Interviewer: The target is a ribosomal protein L7Ae/L30e/S12e/Gadd45 domain-containing protein from a Clostridiales bacterium.

Target sequence: MLKNRKEKEIKKEKFVLEIDEIAKKKYLNLLGFAARSGKISYGEEDILNGIEKGKIALTLIAKDMSKKSKDRVEKKIINVYENLNYSRNTSKRKISQDIKVIIVGTKEENSSAVGKINKPIIGIKDRNLAKGIIKSILEEIDGE

Starting binder: EDIYYLYANIALKLAQKSKNSSKAKSLLRQGSRVIKNYGDPKSKKYKKLARKVAKEYKKVASQ

The two are predicted to dock like this:
């Protein structure tokens, strides 16, 4: 019946990082710039499709999304990643090298930064902007 | 800086700040996997980060 729960938990570890504490949230400025530059995807379906096509460099999930919804979205992202590896079946293991998920900010903060309302999931389509957002978050965690 | 180095570094810093050892171990495993899967094994920077991740894991595991 049960259980290799330990092994299942190990296999479930993916590129999803939840940011517990940042005060200034400077990444929001970069998020706004990405939106004005047309580099944002909205909505779960569009983001999943973009990940499949290799067009999403970073996915942001709002912290105040319910745990059930966060887990569901994470599972769908993982499935896209695994399906991509299967369909490319040529020993190419780096199919989703740009799939990165960070749980940060509130729905309101992230949505307002991109000039929208009620956008709990935001995809960044540009690698350099994604890198800048990640660096901004790291700098805040590290204290500069 | 490449995006994988930055991402693994976030995982390390979050683990160092975490008060929950189970969460810290999970973060450190994520950081280690990112380095192994996408890091440059010849890079001094990646080697140093890998050592920091391993050191932190030992510290957390001994608590």
């Amino acid at each position: 019946m049960l259980k290799n729960r330990k092994e299942k938990e190990i296999k479930k570890e993916k590129f999803v990082l939840e940011i517990d504490e940042i005060a200034k949230k400077k990444y929001l400025n970069l998020l706004g710039f990405a939106a004005r530059s047309g580099k944002i995807s909205y909505g779960e379906e569009d983001i999943l499709n973009g990940i499949e096509k290799g067009k999403i460099a970073l996915t942001l999930i709002a912290k105040d999304m319910s745990k059930k919804s966060k887990d569901r979205v994470e599972k769908k992202i993982i499935n896209v990643y695994e399906n991509l590896n299967y369909s490319r079946n040529t020993s190419k293991r780096k199919i989703s090298q740009d799939i990165k998920v960070i749980i940060v900010g509130t729905k309101e903060e992230n949505s307002s930064a991109v000039g929208k309302i009620n956008k709990p999931i935001i995809g960044i389509k540009d690698r350099n902007l994604a890198k800048g957002i990640i660096k901004s978050i790291l700098e805040e965690i590290d204290g500069e | 800086e490449d995006i994988y180095y930055l991402y693994a570094n976030i995982a390390l810093k979050l683990a160092q700040k975490s008060k929950n050892s189970s969460k810290a171990k999970s973060l450190l495993r994520q950081g280690s996997r990112v380095i192994k899967n996408y890091g440059d094994p010849k890079s001094k920077k990646y080697k140093k980060l890998a050592r920091k991740v391993a050191k932190e894991y030992k510290k957390v595991a001994s608590q």

Designer: Every structure and outcome here is predicted, and none rests on measured binding.

Interviewer: Round one changes the binder's E to T at position 1, Y to W at 4 and Y to D at 38. E1 grazes target K131, both tyrosines lie against target Q97, and Y38 hydrogen-bonds to target Y81. Would the complex be more or less stable?

Designer: Far less stable, by prediction, with no reliable placement. Enlarging one ring and replacing the other with a charge may spoil the fit around Q97. The starting design remains our template, the best so far.

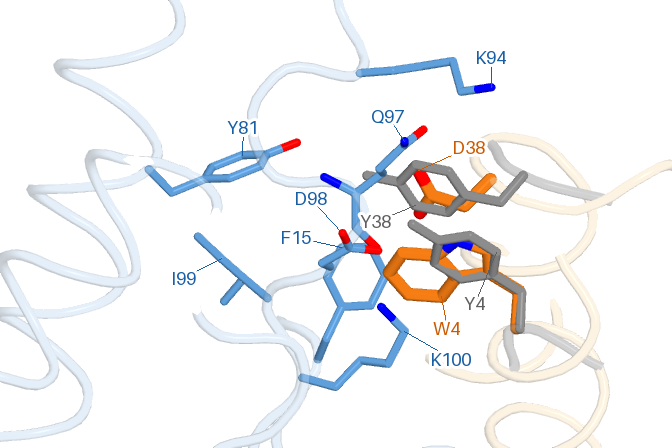
Binder Y to D at 38 and Y to W at 4 near target Y81 and Q97, with old side chains gray, new ones orange and target residues blue. Only one of the repeated predictions is pictured each time, with dashes for its possible hydrogen bonds; the text goes by what most predictions agree on, which may be fewer bonds.

Interviewer: Next come Y to F at position 4, K to I at 17 and N to M at 37. Y4 and K17 hydrogen-bond to the target backbone at Q97 and I141 respectively; N37 has no regular partner. Is stronger binding likely?

Designer: No, it is predicted to be much weaker, and the pose is uncertain. Losing polar groups at 4 and 17 could cost both bonds.

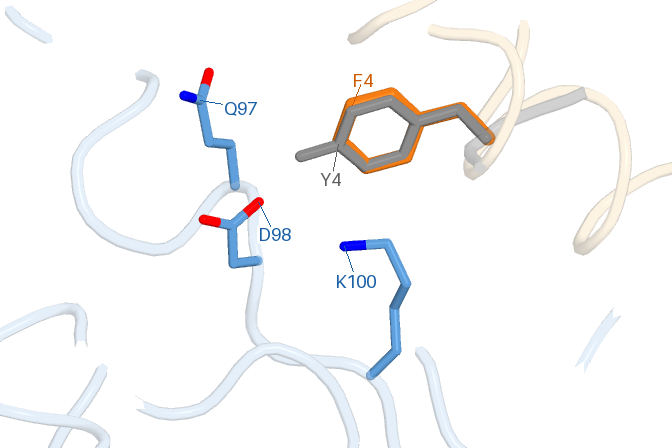
Y to F at binder position 4, near target Q97, D98 and K100.

Interviewer: Take L to K at position 6, K to R at 23 and Q to M at 30. L6 rests against target K131 and K135, K23 pairs with target D20, and Q30 bonds to the target's V16 backbone. Worth pursuing?

Designer: No, predicted binding is far worse, without a dependable pose. A positive charge beside two target lysines is a plausible cause, though nothing isolates it.

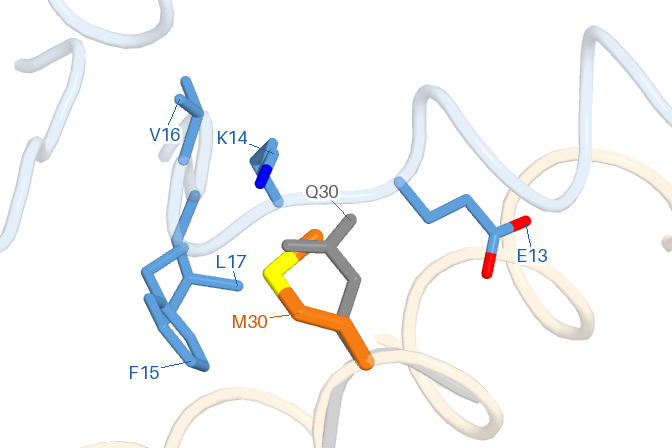
Q to M at binder position 30, near target F15, V16 and L17.

Interviewer: How is recognition altered by E to T at position 1, L to Q at 27 and V to F at 34? E1 and L27 only brush target K131 and L17, and V34 holds no lasting contact.

Designer: Predicted recognition worsens. F34 reaches target I99 and Q27 grazes target E18, but the binder shifts, separating its I3 from target I134 and its Y7 from target L17. New contacts elsewhere apparently fail to compensate.

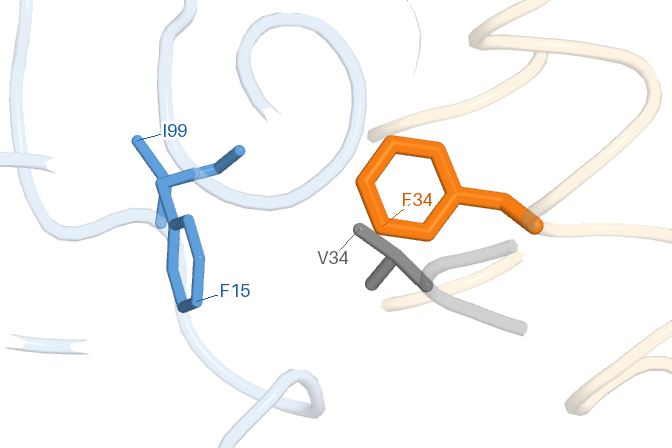
V to F at binder position 34, with target F15 and I99.

Interviewer: Round five has I to P at position 3, S to D at 26 and L to V at 27. I3 nestles against target K100, A130 and I134; the others skim target E13 and L17. What happens to stability?

Designer: The modelled complex is far less stable, its arrangement unclear. Proline may disturb the start of the first helix, and aspartate could repel E13.

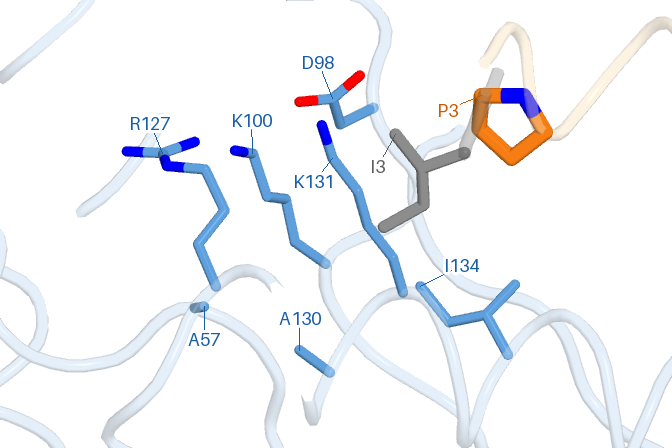
I to P at binder position 3, near target K100, A130 and I134.

Interviewer: Consider E to Q at position 1, Y to F at 4, A to V at 11 and S to K at 62. E1 grazes target K131, Y4 bonds to target Q97, A11 meets target L17, and S62 has no partner. Does binding strengthen?

Designer: No, it is expected to weaken greatly, and no convincing pose emerges. Valine may crowd L17. Removing Y4's hydroxyl again accompanies a loss, though never as the only mutation.

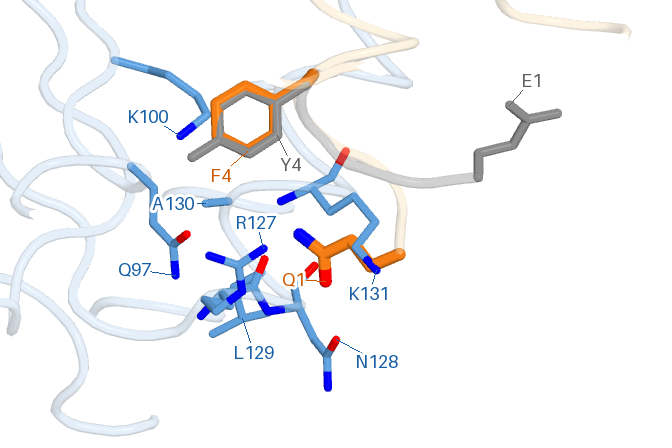
Y to F at 4 and E to Q at 1 in the binder, near target Q97 and K131.

Interviewer: Now E to Q at position 1, Y to F at 7, L to P at 14 and R to H at 29. E1 skims target K131, and Y7 bonds to the target backbone at F15 and V101. L14 contacts target I19 and I141, and R29 pairs with target E13. Is this worth pursuing?

Designer: No, computed binding is far worse and the placement unreliable. Phenylalanine lacks the bonding hydroxyl, and proline probably disrupts the helix.

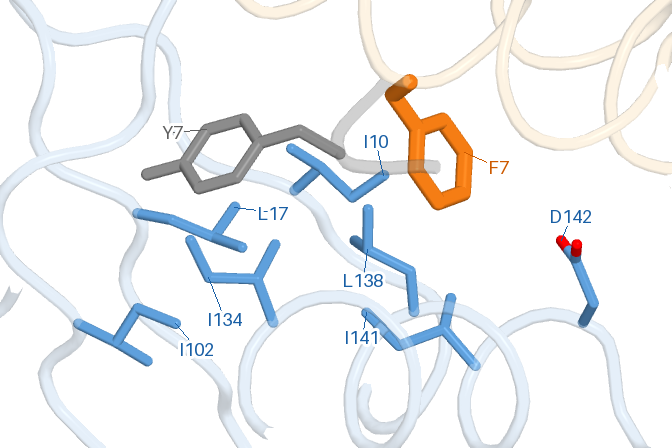
Y to F at binder position 7, with target L17, I102 and I134.

Interviewer: What about K to G at position 17, K to R at 23 and R to F at 29? The old residues bond to target I141, D20 and E13 respectively. How does recognition change?

Designer: It worsens sharply in the prediction, leaving no trustworthy pose. Glycine gives up side-chain contact and can loosen a helix, while phenylalanine cannot form a salt bridge.

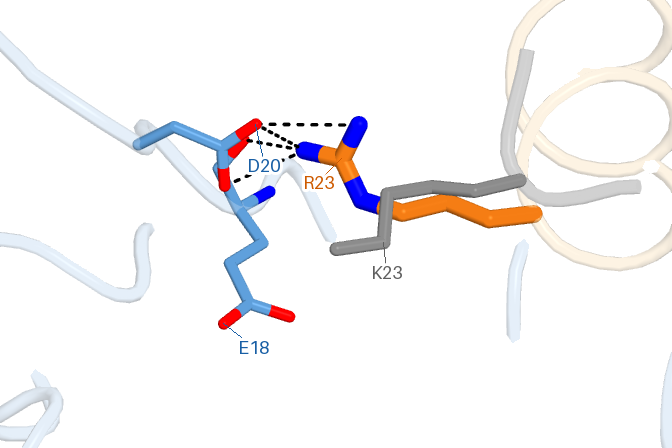
K to R at binder position 23, near target E18 and D20.

Interviewer: Round nine brings I to S at position 10, L to K at 14, S to I at 26 and N to R at 37. I10 sits among target L17, I134, I137 and L138, with L14 against target I19 and I141. S26 brushes target E13; N37 is unengaged. More or less stable?

Designer: Far less, as modelled, with no settled placement. Polar replacements at 10 and 14 probably suit that greasy surface poorly.

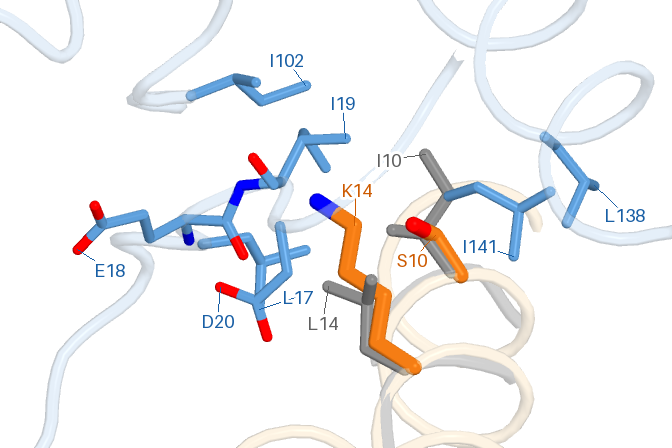
L to K at 14 and I to S at 10 in the binder, near target L17, I19 and L138.

Interviewer: Then L to A at position 6, I to F at 10, K to L at 17 and S to T at 26. These originally touch the target's K131 and K135, its hydrophobic patch, I141 and, lightly, E13. Is tighter binding likely?

Designer: No, much weaker binding is predicted, and the pose is unresolved. Shape may matter too: phenylalanine could overfill the patch while alanine leaves a gap.

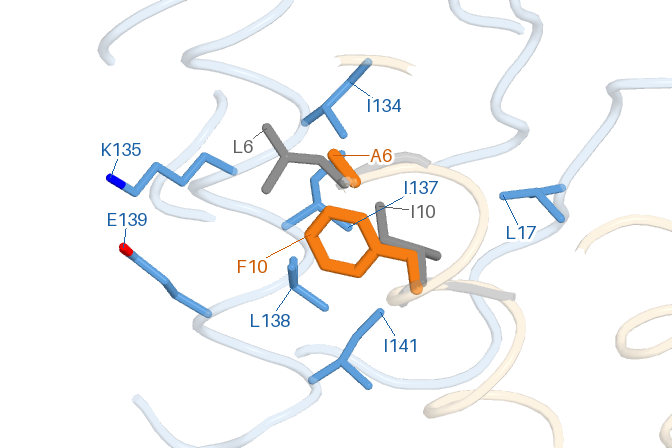
I to F at 10 and L to A at 6 in the binder, near target I134, K135 and L138.

Interviewer: Next are K to R at position 17, Q to M at 30 and Y to F at 38. The old residues hydrogen-bond to the target's I141 backbone, V16 backbone and Y81 respectively. Worth pursuing?

Designer: Yes, it is predicted to bind better and becomes the template. R17 keeps the I141 bond, adds one to the target's E21 backbone and takes over the D20 salt bridge from binder K23. M30 lies along target F15, V16 and L17, and F38 meets target S96. Arginine's reach and methionine's nonpolar surface may both help. M30 also appeared in round three, so it evidently wasn't enough to cause that loss alone.

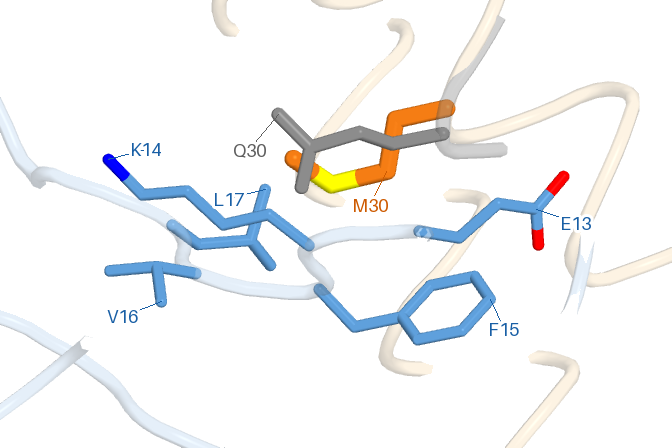
Q to M at binder position 30, beside target F15, V16 and L17.

Interviewer: How does recognition respond to V to I at position 34, K to E at 44 and K to E at 52? None steadily touches the target.

Designer: Predicted recognition is about unchanged. The replacements find no lasting partners either, which probably explains it. The template stays.

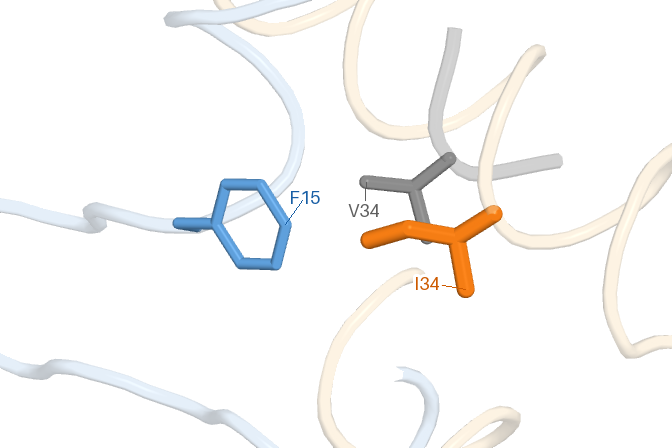
V to I at binder position 34, with target F15.

Interviewer: Round thirteen has D to E at position 2, K to E at 13, R to V at 33 and F to L at 38. D2 grazes target K131, K13 pairs with target D142, R33 leans on target E13, and F38 on target S96. How stable is the complex?

Designer: Far less stable in the prediction, with no credible pose. Reversing the charge at 13 plausibly turns attraction to D142 into repulsion.

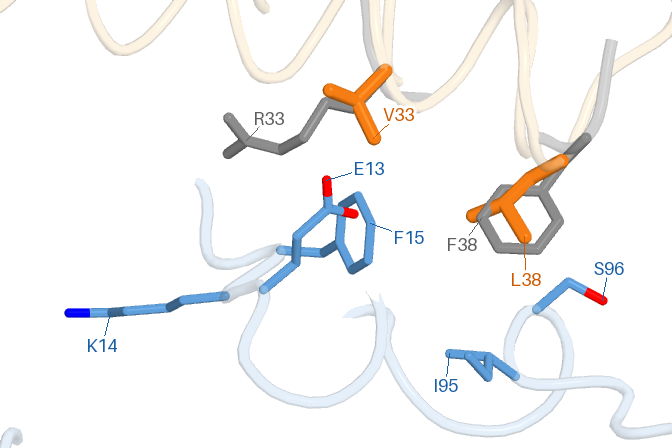
F to L at 38 and R to V at 33 in the binder, near target S96 and E13.

Interviewer: Take S to D at position 22, K to E at 52 and E to T at 56, all without regular target contacts. Is binding likely to strengthen?

Designer: Yes, by prediction, and this becomes the template. The new residues still have no steady partners. Binder F38 gains target D98, while binder R17 loses its bond to target E21. These contacts don't explain the gain.

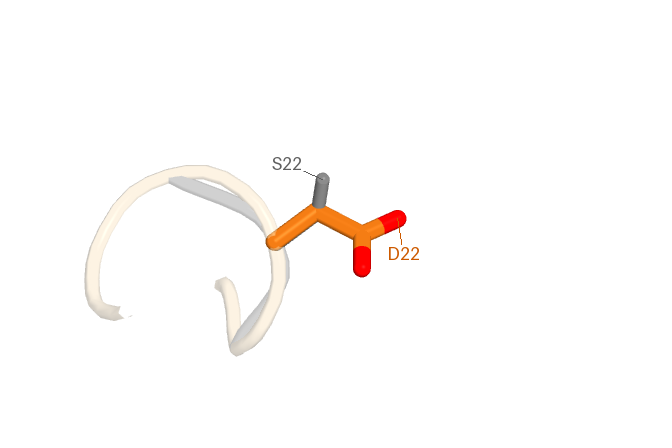
S to D at binder position 22, with no target residue close enough to draw.

Interviewer: Now K to R at position 19, F to L at 38, K to E at 44 and K to A at 45. Only F38 is engaged, against target Q97 and D98. Is this variant worth pursuing?

Designer: Yes, computed binding improves, and all four carry forward. L38 keeps Q97, the other three remain unengaged, and binder M30 trades target F15 for K14. The cause is unclear, but position 38 apparently needs no ring, and leucine there is an unlikely culprit for round thirteen.

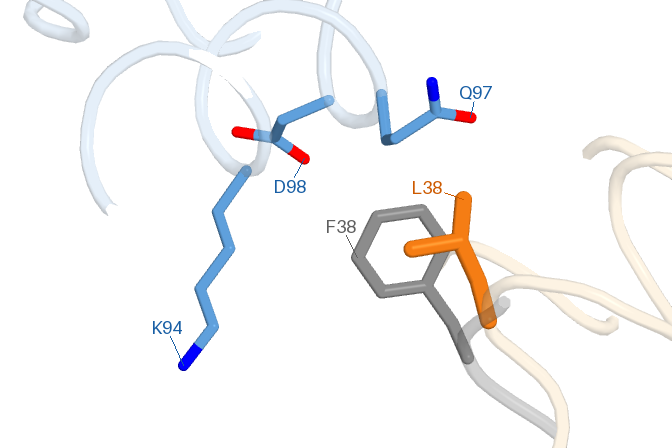
F to L at binder position 38, near target K94, Q97 and D98.

Interviewer: What of E to L at position 1, L to V at 14 and K to A at 23? E1's backbone bonds to target K131, L14 fits against target L17, I19 and I141, and K23 is now unpaired. How does recognition fare?

Designer: It is predicted to worsen. The backbone bond survives, but V14 only grazes target E18, I19 and I141, suggesting valine is too short. Binder S26 also loses target E13, although binder R33 gains a salt bridge there.

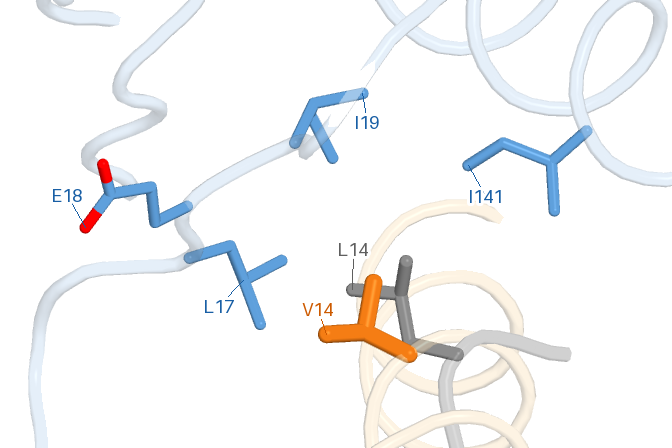
L to V at binder position 14, near target L17, I19 and I141.

Interviewer: Consider I to Q at position 3, I to Y at 10, R to W at 17 and S to R at 26. Both isoleucines contact target I134 and its neighbours, R17 bonds to the target's E21 backbone, and S26 to target E13. More or less stable?

Designer: Far less, as computed, and the binder cannot be placed reliably. Glutamine may weaken hydrophobic contact, and the bulky rings may not fit.

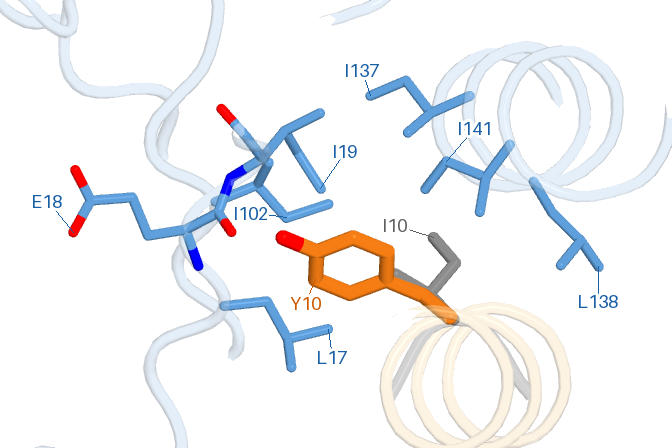
I to Y at binder position 10, near target L17, I137 and L138.

Interviewer: Which design comes out best?

Designer: The round fifteen template, combining rounds eleven, fourteen and fifteen. Its predicted binding is far better than the start's, and its modelled interface is confident.

Final binder: EDIYYLYANIALKLAQRSRNSDKAKSLLRMGSRVIKNLGDPKSEAYKKLAREVAKTYKKVASQ

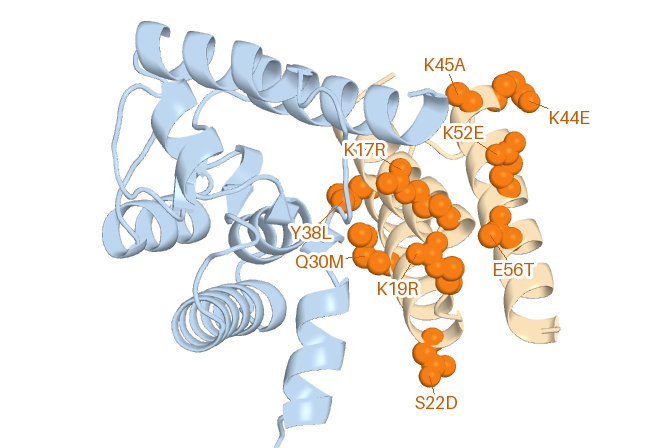
The final complex, with the target pale blue, the binder pale orange and side chains that differ from the start as orange spheres.

Interviewer: What does this target want from a binder?

Designer: The predictions favor an intact first helix, with aliphatic I3, L6, I10 and L14 along the target surface that includes L17, I19 and I134 to I141. They favor tyrosines at 4 and 7: binder Y4 now bonds to target D98 and R127, and Y7 to the target backbone. Positive residues suit 13, facing target D142, and 17, where arginine reaches the target backbone. On the second helix, they favor small, polar S26 beside target E13, with nonpolar M30 and L38 against target L17 and Q97.

They disfavor prolines in the first helix, polar or aromatic replacements at 10, a shorter or charged residue at 14, and acid at 13. Since the mutations always come in groups, each single-position preference remains an inference.